Editing an antibody Fv against vitellogenin-1

The target was vitellogenin-1 (vit-1) of Caenorhabditis elegans.

Target sequence, possibly a single domain: SVCKVQKNQIRTFDDVLYNTPLTTCYSLIAKDCSEEPTFAVLSKKTEKNSEEMIIKVIRGEQEIVAQLQNEEIRVKVDGKKILSEDYSAHQIERLGESDIVIELPEGEVRFDGYTIKTQLPSYSRKNQLCGLCGNNDDESTNEFYTSDNTETKDIEEFHRSYLLKNEECE

Starting Fv, numbered sequentially along each chain: VH: EVQLVQSGAEVKKPGSSVKVSCKASGGTFSSYAISWVRQAPGQGLEWMGVIIPLFDKANYAQKFQGRVTITADESTSTAYMELSSLRSEDTAVYYCARGPSYRTTFDYWGQGTLVTVSS VL: NFMLTQPHSVSESPGKTVTISCTRSSGSIASNFVQWYQQRPGSAPTTVIYEDYQRPSGVPDRFSGSIDSSSNSASLTISGLKTEDEADYYCQSYDSSNHYWVFGGGTKLTVL

Predicted starting complex, target first:
Amino acid sequence: SVCKVQKNQIRTFDDVLYNTPLTTCYSLIAKDCSEEPTFAVLSKKTEKNSEEMIIKVIRGEQEIVAQLQNEEIRVKVDGKKILSEDYSAHQIERLGESDIVIELPEGEVRFDGYTIKTQLPSYSRKNQLCGLCGNNDDESTNEFYTSDNTETKDIEEFHRSYLLKNEECE
Amino acid sequence: EVQLVQSGAEVKKPGSSVKVSCKASGGTFSSYAISWVRQAPGQGLEWMGVIIPLFDKANYAQKFQGRVTITADESTSTAYMELSSLRSEDTAVYYCARGPSYRTTFDYWGQGTLVTVSS
Amino acid sequence: NFMLTQPHSVSESPGKTVTISCTRSSGSIASNFVQWYQQRPGSAPTTVIYEDYQRPSGVPDRFSGSIDSSSNSASLTISGLKTEDEADYYCQSYDSSNHYWVFGGGTKLTVL
């Protein structure tokens, strides 16, 4: 299953397409919401009116942040800039000057500055996934589940529940 | 700006527990790491453990494993450290500190909470 | 597990330069970033250097950090010493093998 985020739209793991105008605040894209979480994928816009994103991946104890800078993907692992020759030591693969793959425990995230593709096994985590990409339960007709696991038909409520607002972003 | 405000000083008896709070304001809470560091009188800094609230996973220094519990409440932007089975050598100032991740620097520190353990 | 060793104390006159060392006992000092914290008497620590040599906003450029791979150490250098620099200074780095933060023992800086 693949979740795709691009151009203010999300196509979920369950093939549901909806608009989500990401902000300069991080939003939770996909997370292992089991009792022992292994990863989280977050994203924000670089600027209010940009289609360009910054991705943050929490994988075990590591934090990986990636974004375009001067048309080249720049990667930081735990705050340290990593050169492309060191990517493999961090389970990151460079596919082009602006395109990378970050390995997850049971999948991967592909990112090029404008599109985030999170790929997981179709039966991964048995409804223990959460975030804007949905729960990966093979049901495209269900209402969305907010971060407190409340079913809703309100897309705005769903989006807001995964937004990590603070006083420094909007 | 970012502030970390801790609960007030406490006096405890040996064998009891203490729970210190650390309220964050002026910045992101959920995706940042909150560490707890203590300092006994006249001594250096000693790291106790860390939590990232969003991930809801705490890691502890081996010395404190089994006696310390670190938790977070995202709704109040507050982290907590509870230390049980207190001994006189646990008398210290307890600090919370924030950083971008489990493995990165501390960018802000709380004011400290004095915990005195005496019989 | 590695240790970070600092001198117990250093002293120097106002206007002069002091260097505080932080030596890692095993593994490379370059494996993880080194931070430096200043703690004035009665106060919480504050960060003066992060990521080996970066200064937070508001920290004067007379504070600098460096890494010396040959001695397996980090150093904090404070030039143009002022009396307000009198404090305890701690280095810090992450132990990736054991998943926890290591602090140096601290150095008391006296400005005479």

Every structure and every effect on binding below was computed rather than measured, and reflects how a structure prediction model judged the interface.

1. Heavy Ser30→Phe + heavy Thr104→His + light Phe33→Trp + light Tyr94→Ser left predicted binding as poor as before. Neither this variant nor the starting Fv could be placed reliably on the target, so the start remained the parent sequence.

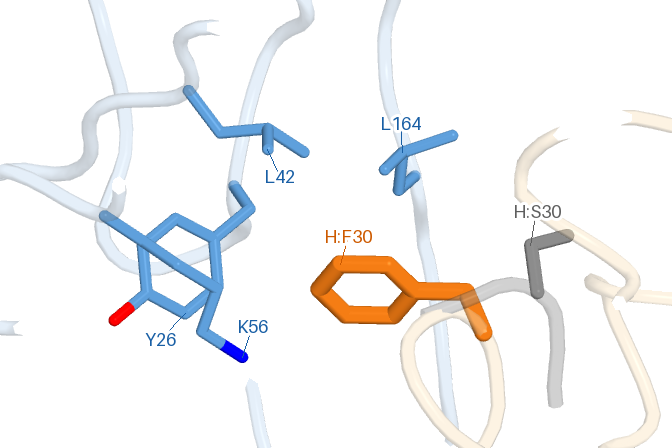
Heavy Ser30→Phe, with the old side chain in gray, the new one in orange, and target Tyr26, Leu42, Lys56 and Leu164 in blue. Here and below, any dashes link polar atoms that lie close in one sampled model; the description keeps to bonds found in a majority of the models.

2. Heavy Gly26→Lys + heavy Leu54→Ile + light Glu51→Ser + light Tyr94→Arg brought no predicted change. The Fv still lacked a credible binding position, leaving no contacts to compare, and the edits were dropped.

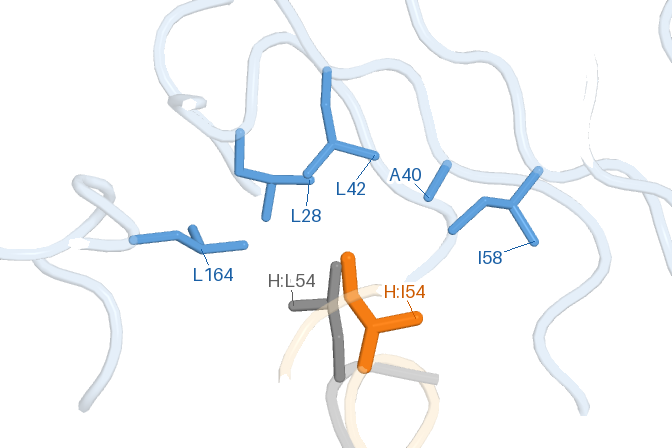
Heavy Leu54→Ile with target Leu28, Ala40, Leu42, Ile58 and Leu164.

3. Heavy Leu54→Ile + Asp56→Gly + Pro100→Arg + Thr104→Ser was predicted to boost binding greatly, and became the parent sequence. A defined interface appeared. Heavy Ile54 rested against target Leu28 and Leu42, and its backbone hydrogen-bonded to target Lys31. Heavy Arg100 formed a salt bridge with target Glu63 and lay against target Gly79. Heavy Gly56 made no lasting contact, and heavy Ser104 only grazed target Asp78. Ile54 had not sufficed in variant 2, so pairing arginine with an acidic surface plausibly mattered, although no edit was isolated.

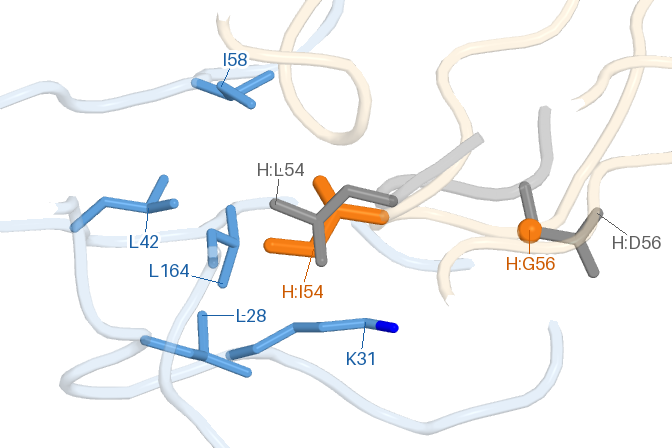
Heavy Leu54→Ile + Asp56→Gly with target Leu28, Lys31, Leu42, Ile58 and Leu164.

4. Heavy Ile52→Arg + Ser101→Asn gave a large predicted loss and was discarded. In the parent sequence, heavy Ile52 touched target Ile58, while heavy Ser101 sat against target Gln62 and hydrogen-bonded to target Asp78 and the Glu61 backbone. The variant had no dependable placement. A charge beside a hydrophobic residue, or a larger amide in place of a small hydroxyl, may have spoiled the fit.

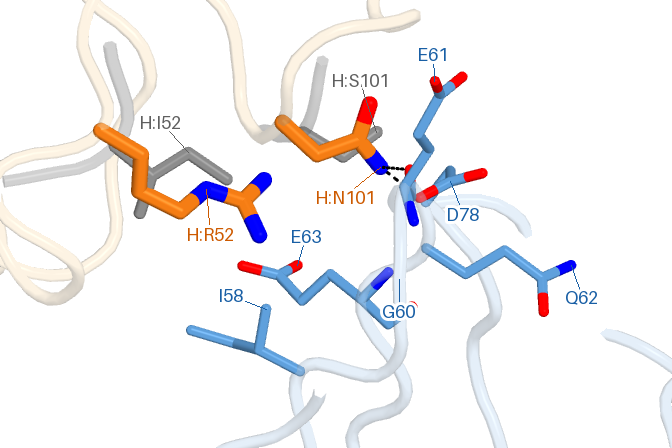
Heavy Ile52→Arg + Ser101→Asn with target Ile58, Glu61, Gln62 and Asp78.

5. Light Phe33→Tyr was predicted to be tolerated without benefit, so the parent sequence stood. Either ring merely brushed target Lys80. Elsewhere, light Glu51 gained a salt bridge to that lysine and light His99 lost contact with target Glu61, changes that may have offset each other.

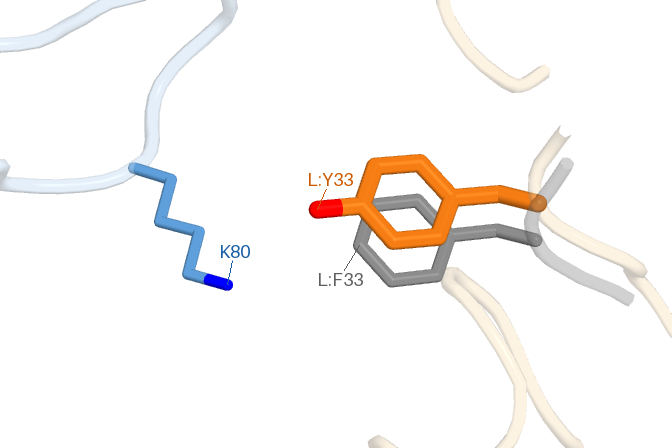
Light Phe33→Tyr with target Lys80.

6. Heavy Gly99→Asp + Arg100→Lys + Ser104→Gly was predicted to be severely damaging and was not kept. Of the original residues, heavy Arg100 had made the substantial contacts, with target Glu63 and Gly79. Although lysine preserved its charge, the complex was no longer well defined. Arginine's geometry may have mattered, but a new acid near an acidic surface or a more flexible loop could also explain the loss.

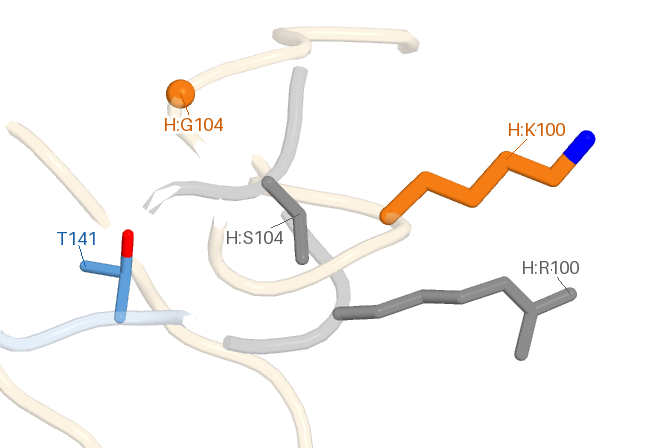
Heavy Arg100→Lys + Ser104→Gly with target Thr141, the old binder overlaid on the new pose.

7. Heavy Arg100→Pro + Ser101→Asn + Ser104→Thr probably diminished predicted binding and was set aside. Heavy Pro100 only skimmed target Glu63, without the salt bridge. Heavy Asn101 touched target Glu63 and Asp78 but lacked serine's hydrogen bonds, and heavy position 104 stayed marginal. Heavy Phe55 traded contacts, while heavy Ser31 lost its hydrogen bond to target Lys56. The missing polar interactions offered a likely explanation.

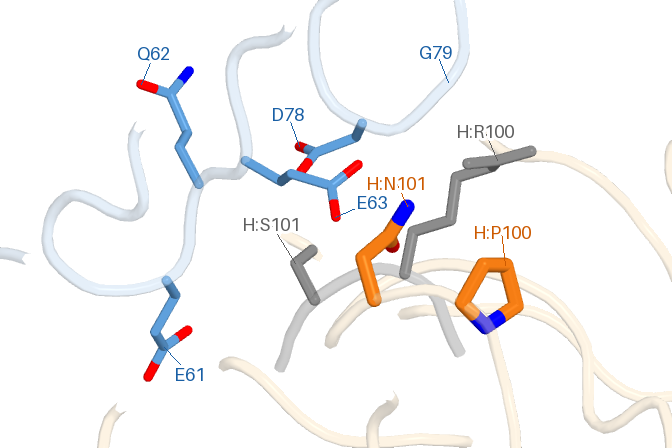
Heavy Arg100→Pro + Ser101→Asn with target Glu61, Gln62, Glu63, Asp78 and Gly79.

8. Heavy Thr28→Tyr + Lys57→Tyr + Tyr102→Asn was predicted to be roughly neutral and was not adopted. Heavy Tyr28 exchanged threonine's hydrogen bond to target Asn166 for one to the target Tyr26 backbone, and lay against target Tyr26, Leu164 and Asn166. Heavy Tyr57 gave up the salt bridge to target Glu36 but bonded to the target Pro37 backbone. Heavy Asn102 kept contact with target Glu61. Added surface may have balanced the lost charge pair.

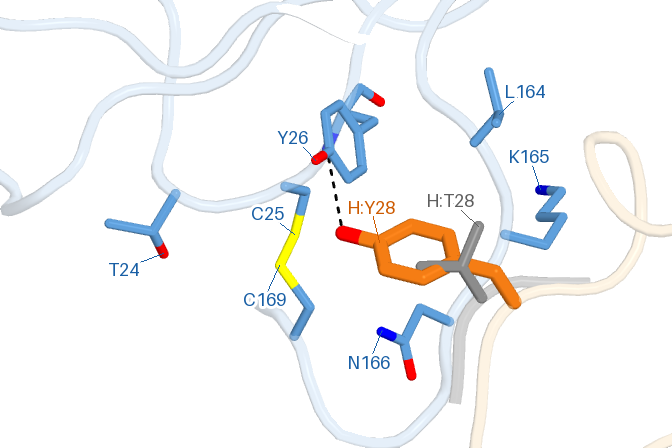
Heavy Thr28→Tyr with target Tyr26, Leu164 and Asn166.

9. Heavy Ser31→Thr produced a predicted gain and entered the parent sequence. Threonine kept serine's hydrogen bond to target Lys56 and also reached target Leu42 and Ile58. Its extra methyl group apparently suited this hydrophobic patch while the hydroxyl retained its polar partner. Nearby, the heavy Gly27 backbone gained hydrogen bonds to target Asn166 and Glu168, and heavy Thr28 met target Leu164, though heavy Ile52 eased away from target Ile58.

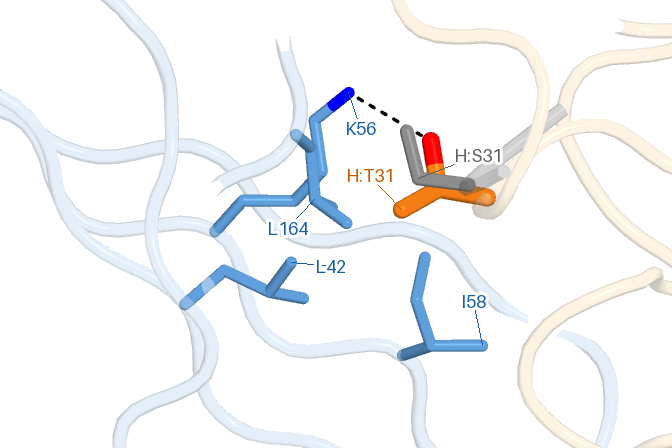
Heavy Ser31→Thr with target Leu42, Lys56, Ile58 and Leu164.

10. Heavy Ile52→Arg + heavy Lys57→Arg + light Asn32→Asp was predicted to diminish binding and was rejected. Heavy Arg52 engaged target Ile58 more fully than isoleucine had, while heavy Thr31 lost that contact. Heavy Arg57 replaced lysine's salt bridge to target Glu36 with a hydrogen bond to the target Glu35 backbone. Light position 32 had no steady partner in either form. Either arginine could have been responsible.

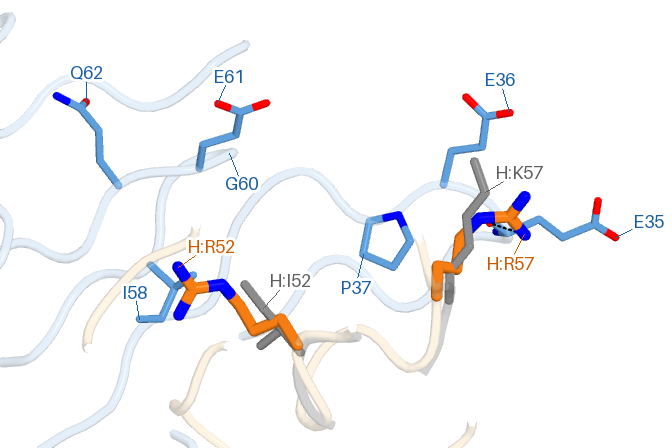
Heavy Ile52→Arg + Lys57→Arg with target Glu35, Glu36, Pro37 and Ile58.

11. Heavy Thr28→Tyr + heavy Ser104→Thr + light Phe33→Tyr made little predicted difference, leaving the parent sequence in place. Heavy Tyr28 added hydrogen bonds to target Asn166 and the target Tyr26 backbone, and the previously idle light position 33 bonded to target Lys80. Heavy Thr104 touched target Asp78 as serine had. However, heavy Gly26 and Gly27 lost their backbone bonds to the target's Asn166–Glu168 stretch, suggesting that interactions were mostly exchanged.

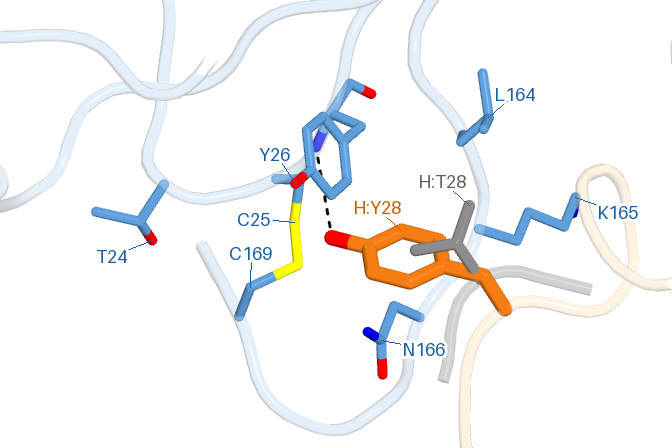
Heavy Thr28→Tyr with target Tyr26, Leu164, Lys165 and Asn166.

12. With heavy Thr28→Ile + Arg100→Pro + Ser104→Thr came a large predicted loss, and the edits were dropped. Heavy Thr28 had contacted target Tyr26 and Leu164, and heavy Arg100 target Glu63, Asp78 and Gly79, but the variant could not be positioned with confidence. Since Thr104 had been tolerated in variant 11, suspicion fell on the lost salt bridge, perhaps compounded by Ile28.

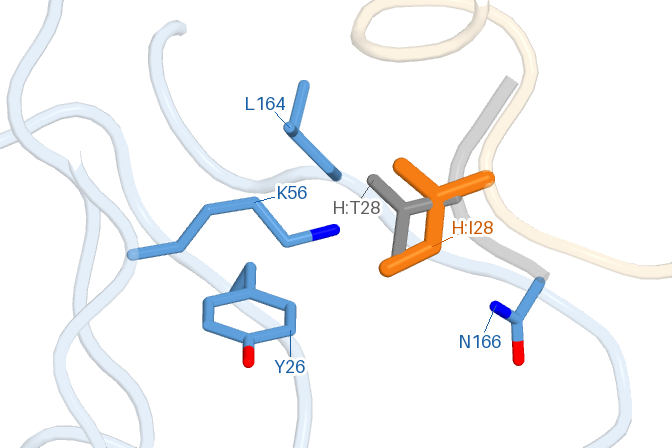
Heavy Thr28→Ile with target Tyr26, Lys56, Leu164 and Asn166.

13. Heavy Ile52→Arg + Ser101→Asn, now alongside heavy Thr31, was predicted to diminish binding sharply and was discarded. Again no reliable complex emerged. Heavy Ile52 had only a glancing contact with target Ile58 in this parent sequence, whereas heavy Ser101 still bonded to target Glu61 and Asp78. Losing those bonds while accommodating arginine may have been too costly.

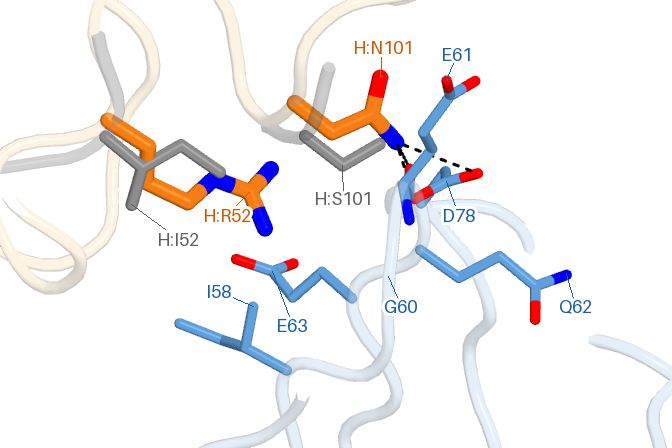
Heavy Ile52→Arg + Ser101→Asn with target Ile58, Gly60, Glu61, Gln62, Glu63 and Asp78.

14. Heavy Ile52→Arg + Arg100→Pro was predicted to be damaging and was not retained. Heavy Arg52 leaned on target Ile58 and bonded to the target Glu61 backbone, but heavy Pro100 forfeited the salt bridge to target Glu63. Heavy Thr31 lost target Ile58, and heavy Phe55 lost target Lys31 and Ala40. Similar losses in variant 10 suggested that Arg52 displaced its neighbors.

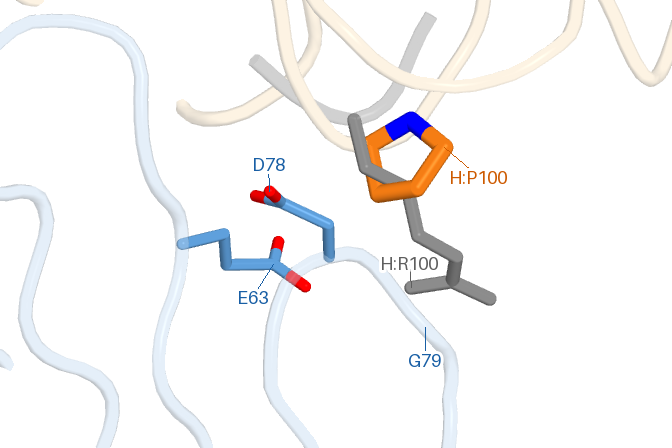
Heavy Arg100→Pro with target Glu63, Asp78 and Gly79.

15. Heavy Gly26→Tyr + Ile54→Trp was predicted to be slightly advantageous and became the parent sequence. Where heavy Ile54 had met target Leu28 and Lys31, tryptophan also covered target Ala40, Leu42, Ile58 and Leu164. Heavy Tyr26 found no steady partner, losing glycine's backbone bond to target Glu167. The Fv shifted: heavy Tyr32 bonded to target Glu167 and the heavy Phe55 backbone to target Lys31, while heavy Gly27 lost its bonds. The broad indole probably suited the hydrophobic patch, with these losses limiting the gain, but the edits were not tested separately.

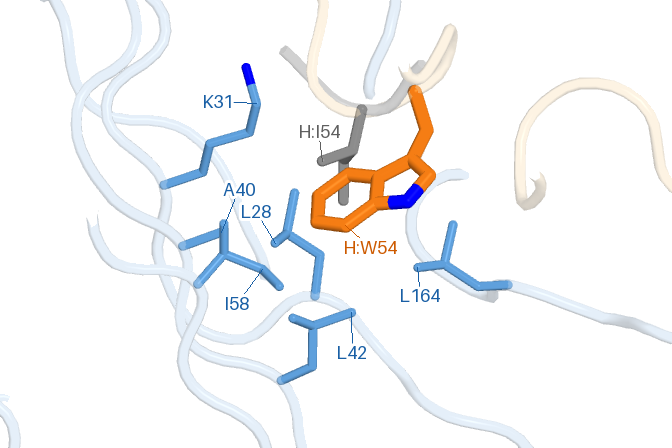
Heavy Ile54→Trp with target Leu28, Lys31, Ala40, Leu42, Ile58 and Leu164.

Variant 15 was the best design overall: VH: EVQLVQSGAEVKKPGSSVKVSCKASYGTFSTYAISWVRQAPGQGLEWMGVIIPWFGKANYAQKFQGRVTITADESTSTAYMELSSLRSEDTAVYYCARGRSYRSTFDYWGQGTLVTVSS VL: NFMLTQPHSVSESPGKTVTISCTRSSGSIASNFVQWYQQRPGSAPTTVIYEDYQRPSGVPDRFSGSIDSSSNSASLTISGLKTEDEADYYCQSYDSSNHYWVFGGGTKLTVL

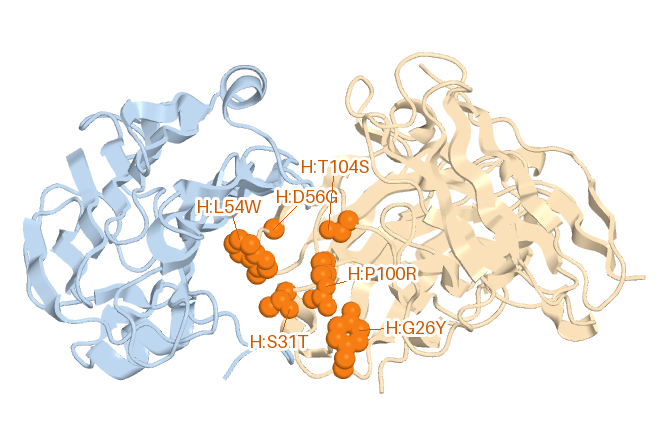
The final complex, with the target in pale blue, the binder in pale orange and side chains that differ from the start as orange spheres.

Relative to the start, it carried heavy Gly26→Tyr + Ser31→Thr + Leu54→Trp + Asp56→Gly + Pro100→Arg + Thr104→Ser. Together these gave a large predicted gain, with moderate confidence in the interface.

The predictions favored hydrophobic cover for the target strands bearing Leu28, Ala40, Leu42 and Ile58, supplied by heavy Trp54 and Phe55. They also favored threonine at heavy position 31, the only gain traced to a single edit, which ended against target Leu164. Around this core, they favored basic side chains facing target acids: heavy Lys57 with Glu36, heavy Arg103 with Glu61 and Asp78, and heavy Arg100 with Glu63 or, after the shift, Glu168. Hydrogen bonds from heavy Asn59, light Tyr94 and light His99 further engaged target Glu61.

Tyrosine at heavy 28 or light 33 offered no evident predicted benefit. The predictions disfavored variants that put arginine at heavy 52, put asparagine at heavy 101 or replaced heavy Arg100, although each of these edits was seen only in combination with others.